# Substitutions in a minibinder against a Blastococcus DUF4254 protein

The target was a DUF4254 domain-containing protein from unclassified Blastococcus.

Target sequence: MADRTPTVVELMAEHTDAFLWNRSPDQQPDDDYVVDPAALGISPELVARLATWNVEWSRRALDLGGPGDRVVEAAAWAREGLRLAHRLQNEFDALGHDIDVRCAHDDDPRPLRERRGP

Starting binder: SIKLTKIQIDIIIEALEKYLSAIREDPDKLSEEMYRAVRRLYVTLAMLRGFDPDEVDVEGMDADEMAEFLEFLIERYREVRATGKSVRLRRPR

All structures and binding outcomes below are computer predictions, not measurements.

## The helices and the C-terminal loop

Design 1 combined I12K, A37F and R91H, and showed a large predicted loss of affinity relative to the starting binder. Binder I12 (helix 1) and A37 (helix 2) had grazed target L62, while R91 in the C-terminal loop lay against target Y33. The variant could not be placed reliably. Charge or bulk beside the leucine may have interfered, but the three substitutions could not be separated.

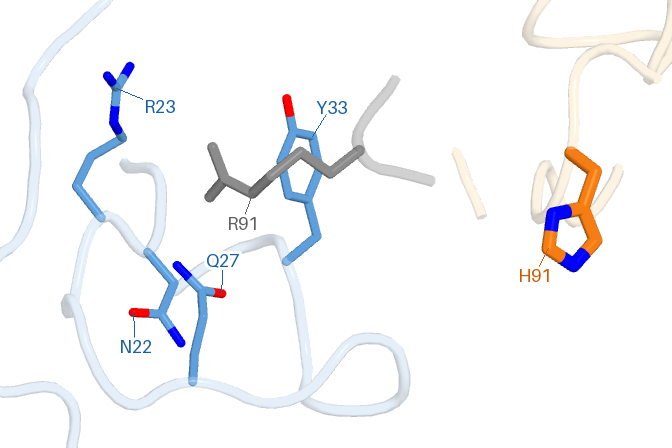
R91H superposed on the earlier pose near target N22, R23, Q27 and Y33, with the old side chain gray, the new one orange and target residues blue. Dashes in these pictures mark polar contacts in a single prediction; the text counts only contacts that most of the models share.

In design 2, L89A was predicted to be favorable for binding, and it became the current lead. The leucine, in the C-terminal loop, had rested on target W21 and Y33. Alanine met target V34 instead, and binder I2 gained contact with W21. The smaller side chain probably let both ends of the binder settle around this hydrophobic patch.

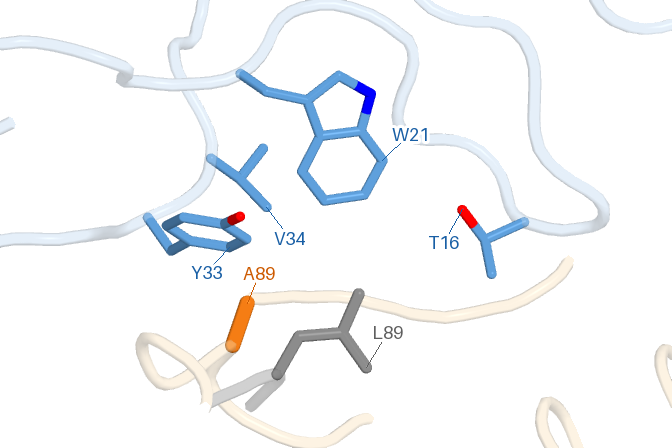
L89A with target T16, W21, Y33 and V34.

For design 3, the computed effect of A15I with M34I was strongly unfavorable. Binder A15 in helix 1 had contacted target L62, and M34 in helix 2 had contacted target L64. No credible complex emerged. Isoleucine branches close to the backbone, so it may have crowded the space filled by alanine or lacked the reach of methionine.

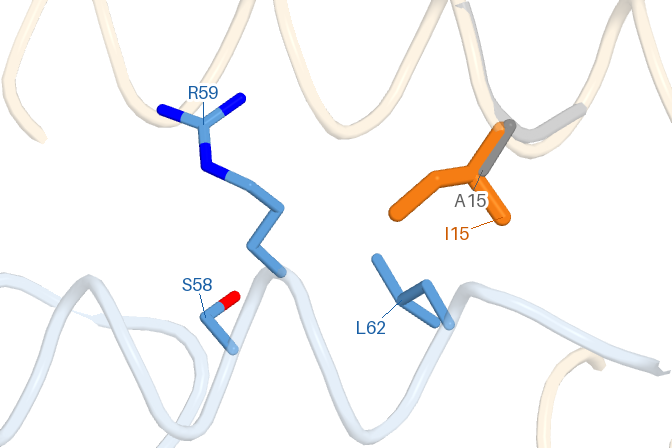
A15I superposed on the earlier pose beside target S58, R59 and L62.

Compared with the current lead, design 4, carrying L41E, R88Y and R90Y, showed a large predicted drop in affinity, and its pose was uncertain. Binder L41 in helix 2 had sat against target H15 and L62. In the loop, R88 had hydrogen-bonded to the backbone of target D30 and paired with D32, whereas R90 only brushed the target. Burying a carboxylate and removing positive charge near the aspartates were both plausible costs.

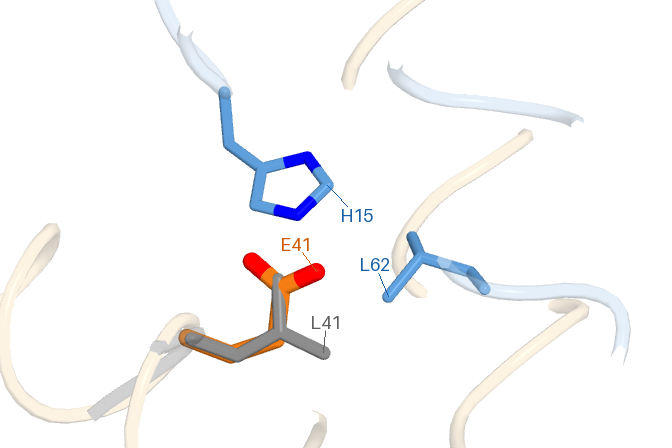
L41E superposed on the earlier pose beside target H15 and L62.

In design 5, Y19Q with R88K was modelled as highly unfavorable, leaving no dependable pose. Binder Y19 in helix 1 had hydrogen-bonded to the backbone of target L62 while covering L64. Glutamine can donate a hydrogen bond but has no ring to lay on a leucine. Since lysine preserved the charge at 88, the tyrosine seemed the likelier loss, though it was not tested alone.

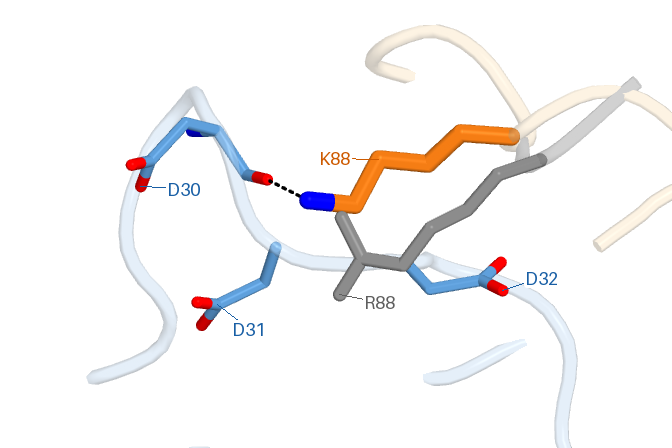
R88K with target D30, D31 and D32.

In design 6, R91P had essentially no computed effect on binding and was not retained. The arginine had touched target Q27 and Y33, and proline kept the Y33 contact. Binder P92 traded target Y33 for W21, and A89 left target V34. The loop apparently could rearrange without needing a charge at 91.

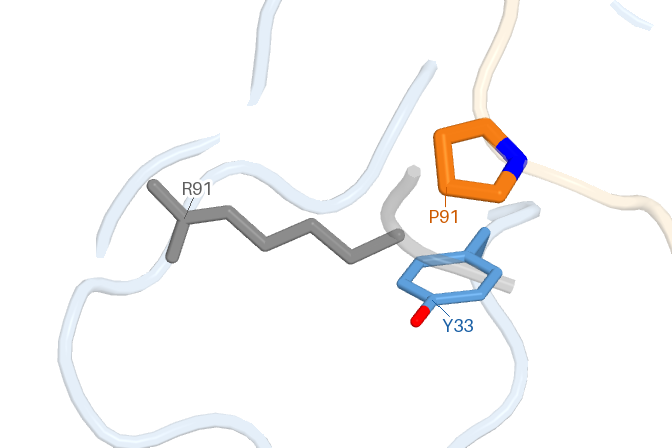
R91P beside target Y33, with the old binder superposed on the new pose.

## The N-terminal segment and the loop beside it

Against the current lead, design 7, carrying I7E, showed a large predicted loss of affinity and no reliable placement. Binder I7, early in helix 1, had made no persistent target contact, so the contacts did not explain the result. An added negative charge may have been unwelcome near this acidic target.

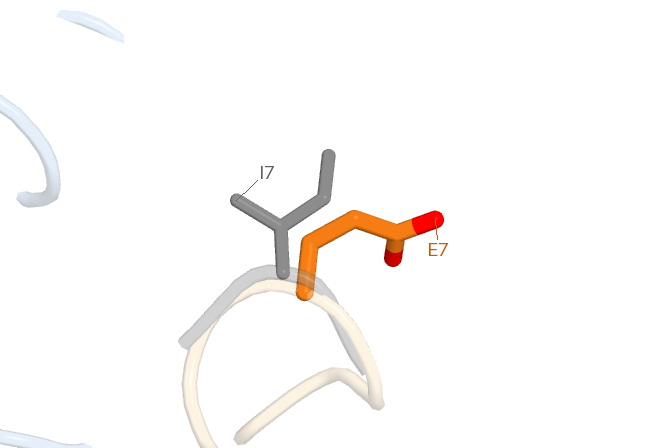
I7E superposed on the earlier pose, with no target residue close enough to be drawn.

In design 8, I2V with Q8N was predicted to be strongly favorable, and the pair was carried forward. In the N-terminal loop, I2 had contacted target T16, W21 and V34, whereas valine lay on T16 and A18. In helix 1, asparagine stayed against target T16, gave up glutamine's contact with V55, and moved its hydrogen bond from the backbone of T16 to that of D17.

Binder S1 also gained a backbone hydrogen bond to target D32, K3 a salt bridge with target D17, and I7 a contact with target V55, although T44 left target H15. The two shorter side chains may have seated this segment more closely, but neither could be credited alone.

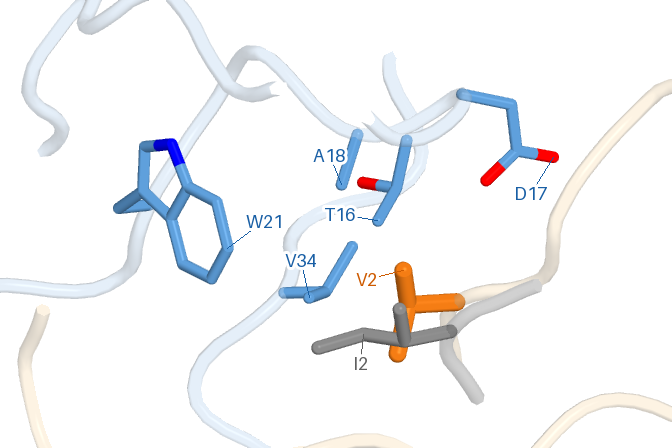
I2V with target T16, D17, A18, W21 and V34.

The computed effect of K3N with R93Y, in design 9, was markedly unfavorable. Binder K3 had held target D17 through backbone hydrogen bonds and a salt bridge, but asparagine made no lasting contact. The terminal R93 had paired with target E14, hydrogen-bonded to R23 and touched M12 and W21, of which tyrosine kept only M12. Binder S1, N8 and A89 also lost hydrogen bonds. Removing a salt bridge at each end probably loosened the neighboring contacts.

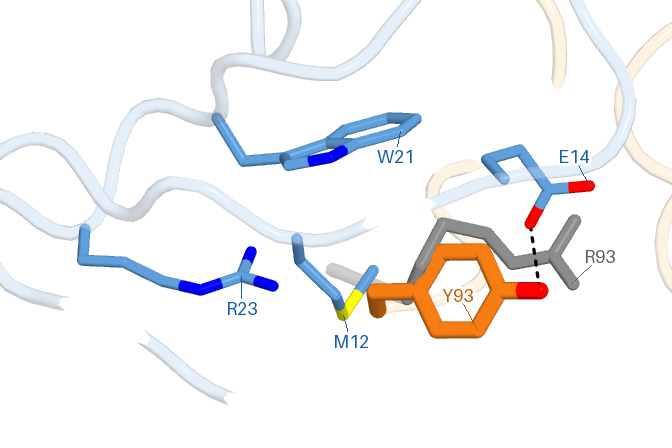
R93Y with target M12, E14, W21 and R23.

Relative to the current lead, design 10, with I7M and R90K, showed a steep predicted fall in affinity and had no well-defined pose. Binder I7 had by then been resting on target V55, while R90 only skimmed target Y33. Flexible methionine may have fitted V55 less well than compact isoleucine, though a contribution from lysine could not be excluded.

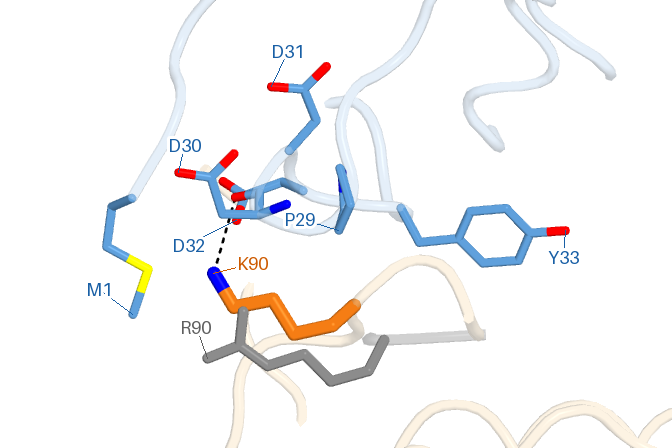
R90K with target P29, D30, D31, D32 and Y33.

In design 11, K3R was modelled as very unfavorable. Arginine kept the salt bridge and the backbone-to-backbone hydrogen bond with target D17, but lost a second hydrogen bond to that residue. Binder N8 also lost its bond to D17, T44 its bond to target E14, and M47 its contact with target W21. Positive charge alone was apparently insufficient, and the bulkier guanidinium group may have disturbed the local geometry.

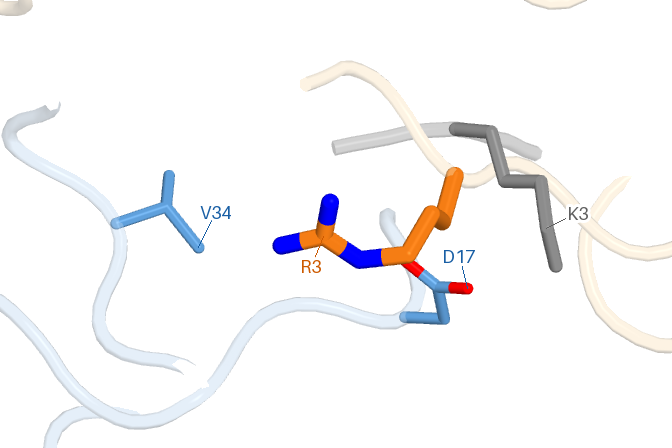
K3R with target D17 and V34.

Design 12 applied I7E to the newer lead, where its computed effect was again strongly unfavorable. Glutamate did not keep isoleucine's contact with target V55, and the binder shifted. Binder V2 left target T16 and A18 for a backbone pairing with V34, while K3 moved against target Y33. A carboxylate was probably a poor partner for valine, although the earlier result suggested a cost beyond that one contact.

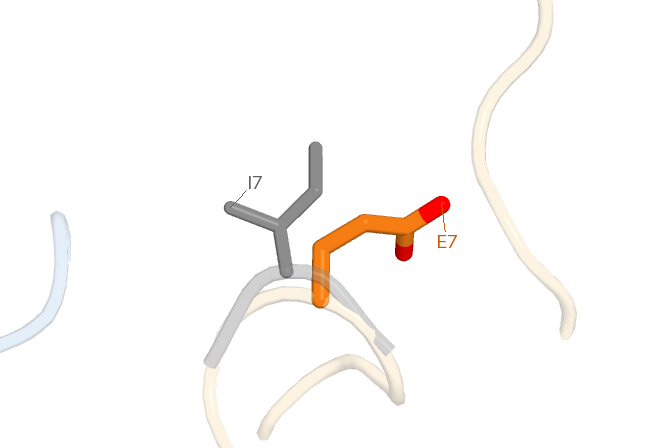
I7E with the old binder superposed on the new pose and no target residue close enough to be drawn.

## Helix 2 and the target's acidic loop

Compared with the current lead, design 13, carrying R40E, R88K and R90P, showed a predicted gain in affinity, and all three substitutions were kept. In helix 2, R40 had lain on target W57, whereas glutamate hydrogen-bonded to target H15. Binder R88 had been touching only target D32, but lysine stretched along D30, D31 and D32 and bonded to the D30 backbone. P90 touched target W21 and Y33 only lightly, and may have stiffened the loop.

Binder R36 gained a hydrogen bond to the backbone of target A61 and P92 met target W21, while T44, M47 and R93 each lost a contact. No single substitution could be credited, but lysine at 88 was evidently tolerated here, adding to the suspicion of Y19Q in design 5.

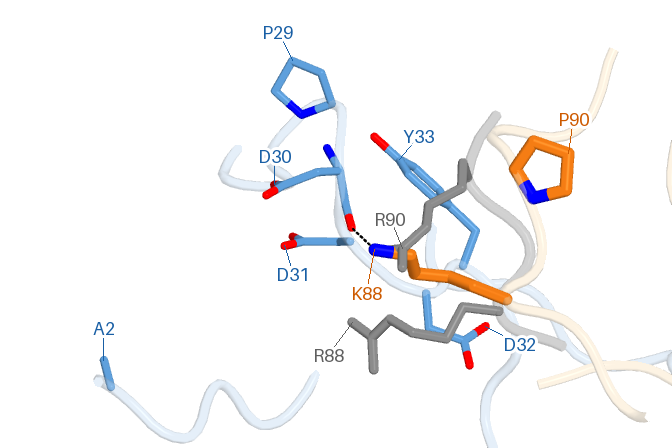
R88K and R90P with target P29, D30, D31, D32 and Y33.

In design 14, R36K was predicted to be roughly neutral and was not adopted. The arginine in helix 2 had bonded to the backbone of target A61 while sitting near the like charge of target R70. Lysine made no persistent contact, so the lost bond and the relieved repulsion may have cancelled.

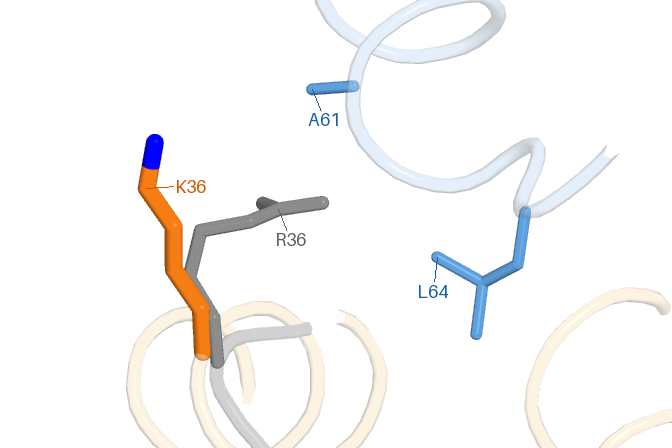
R36K with target A61 and L64.

## Helix 1 at target T16 and D17

For design 15, the computed effect of N8D with R91Q was highly unfavorable, and no trustworthy pose was found. Binder N8 had lain on target T16 and bonded to the D17 backbone, while R91 rested on target Y33. Aspartate has asparagine's shape but lacks its donor group, and would bring a negative charge near D17. With position 91 having tolerated proline, N8D was the likelier cause, though it was not isolated.

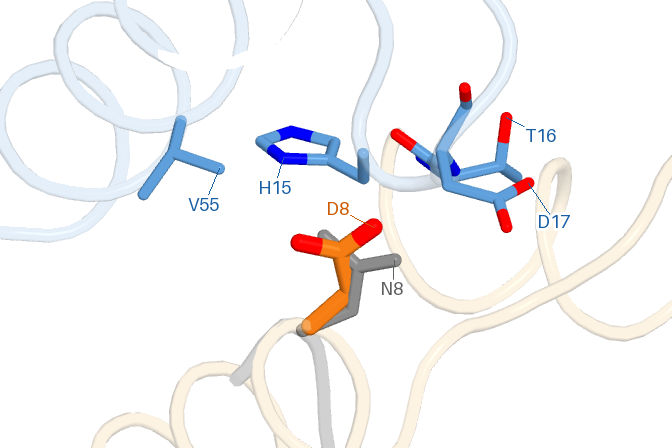
N8D superposed on the earlier pose near target H15, T16, D17 and V55.

Against the current lead, design 16, carrying N8S, showed a large predicted loss of affinity. Serine only grazed target V55 and kept neither the T16 contact nor the bond to D17. Binder K3 also lost its salt bridge with D17, and I7 its contact with V55. Serine was probably too short to hold this segment in place.

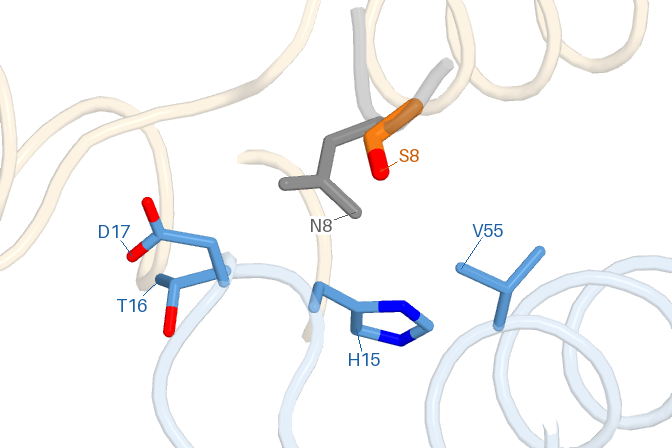
N8S with target H15, T16, D17 and V55.

## The overall interface

Design 13 was the best overall, combining I2V, Q8N, R40E, R88K, L89A and R90P. Its interface was modelled with confidence, and its predicted binding was far better than that of the starting binder.

Final binder: SVKLTKINIDIIIEALEKYLSAIREDPDKLSEEMYRAVRELYVTLAMLRGFDPDEVDVEGMDADEMAEFLEFLIERYREVRATGKSVKAPRPR

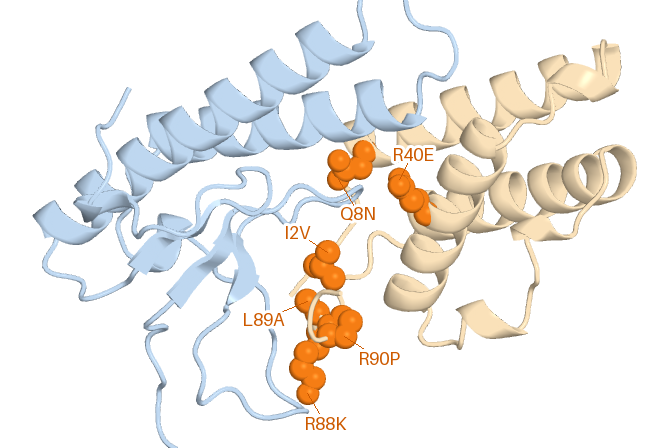
The final complex, with the target pale blue, the binder pale orange and side chains that differ from the start as orange spheres.

The predictions favored a precise fit around target T16 and D17, with binder V2 as a small hydrophobic contact, K3 supplying the salt bridge and N8 bonding to the target backbone. Nearby, they favored isoleucine at 7 against target V55. Arginine at 3, glutamate at 7 and serine at 8 were each strongly disfavored alone.

Around target L62 and L64, the favored designs kept a small A15, an aromatic Y19 and hydrophobic M34 and L41 on the binder. Variants that altered this group fared badly, though always with several substitutions at once. In the C-terminal loop, the predictions favored alanine over leucine at 89, beside target W21 and V34. They also favored, as a set, K88 along the target's aspartates, P90, and E40 facing target H15. Binder positions 36 and 91 each accepted a substitution with little effect. The main things to avoid appeared to be charge against the target's hydrophobic residues, extra bulk at close contacts, and loss of the hydrogen bonds to target D17.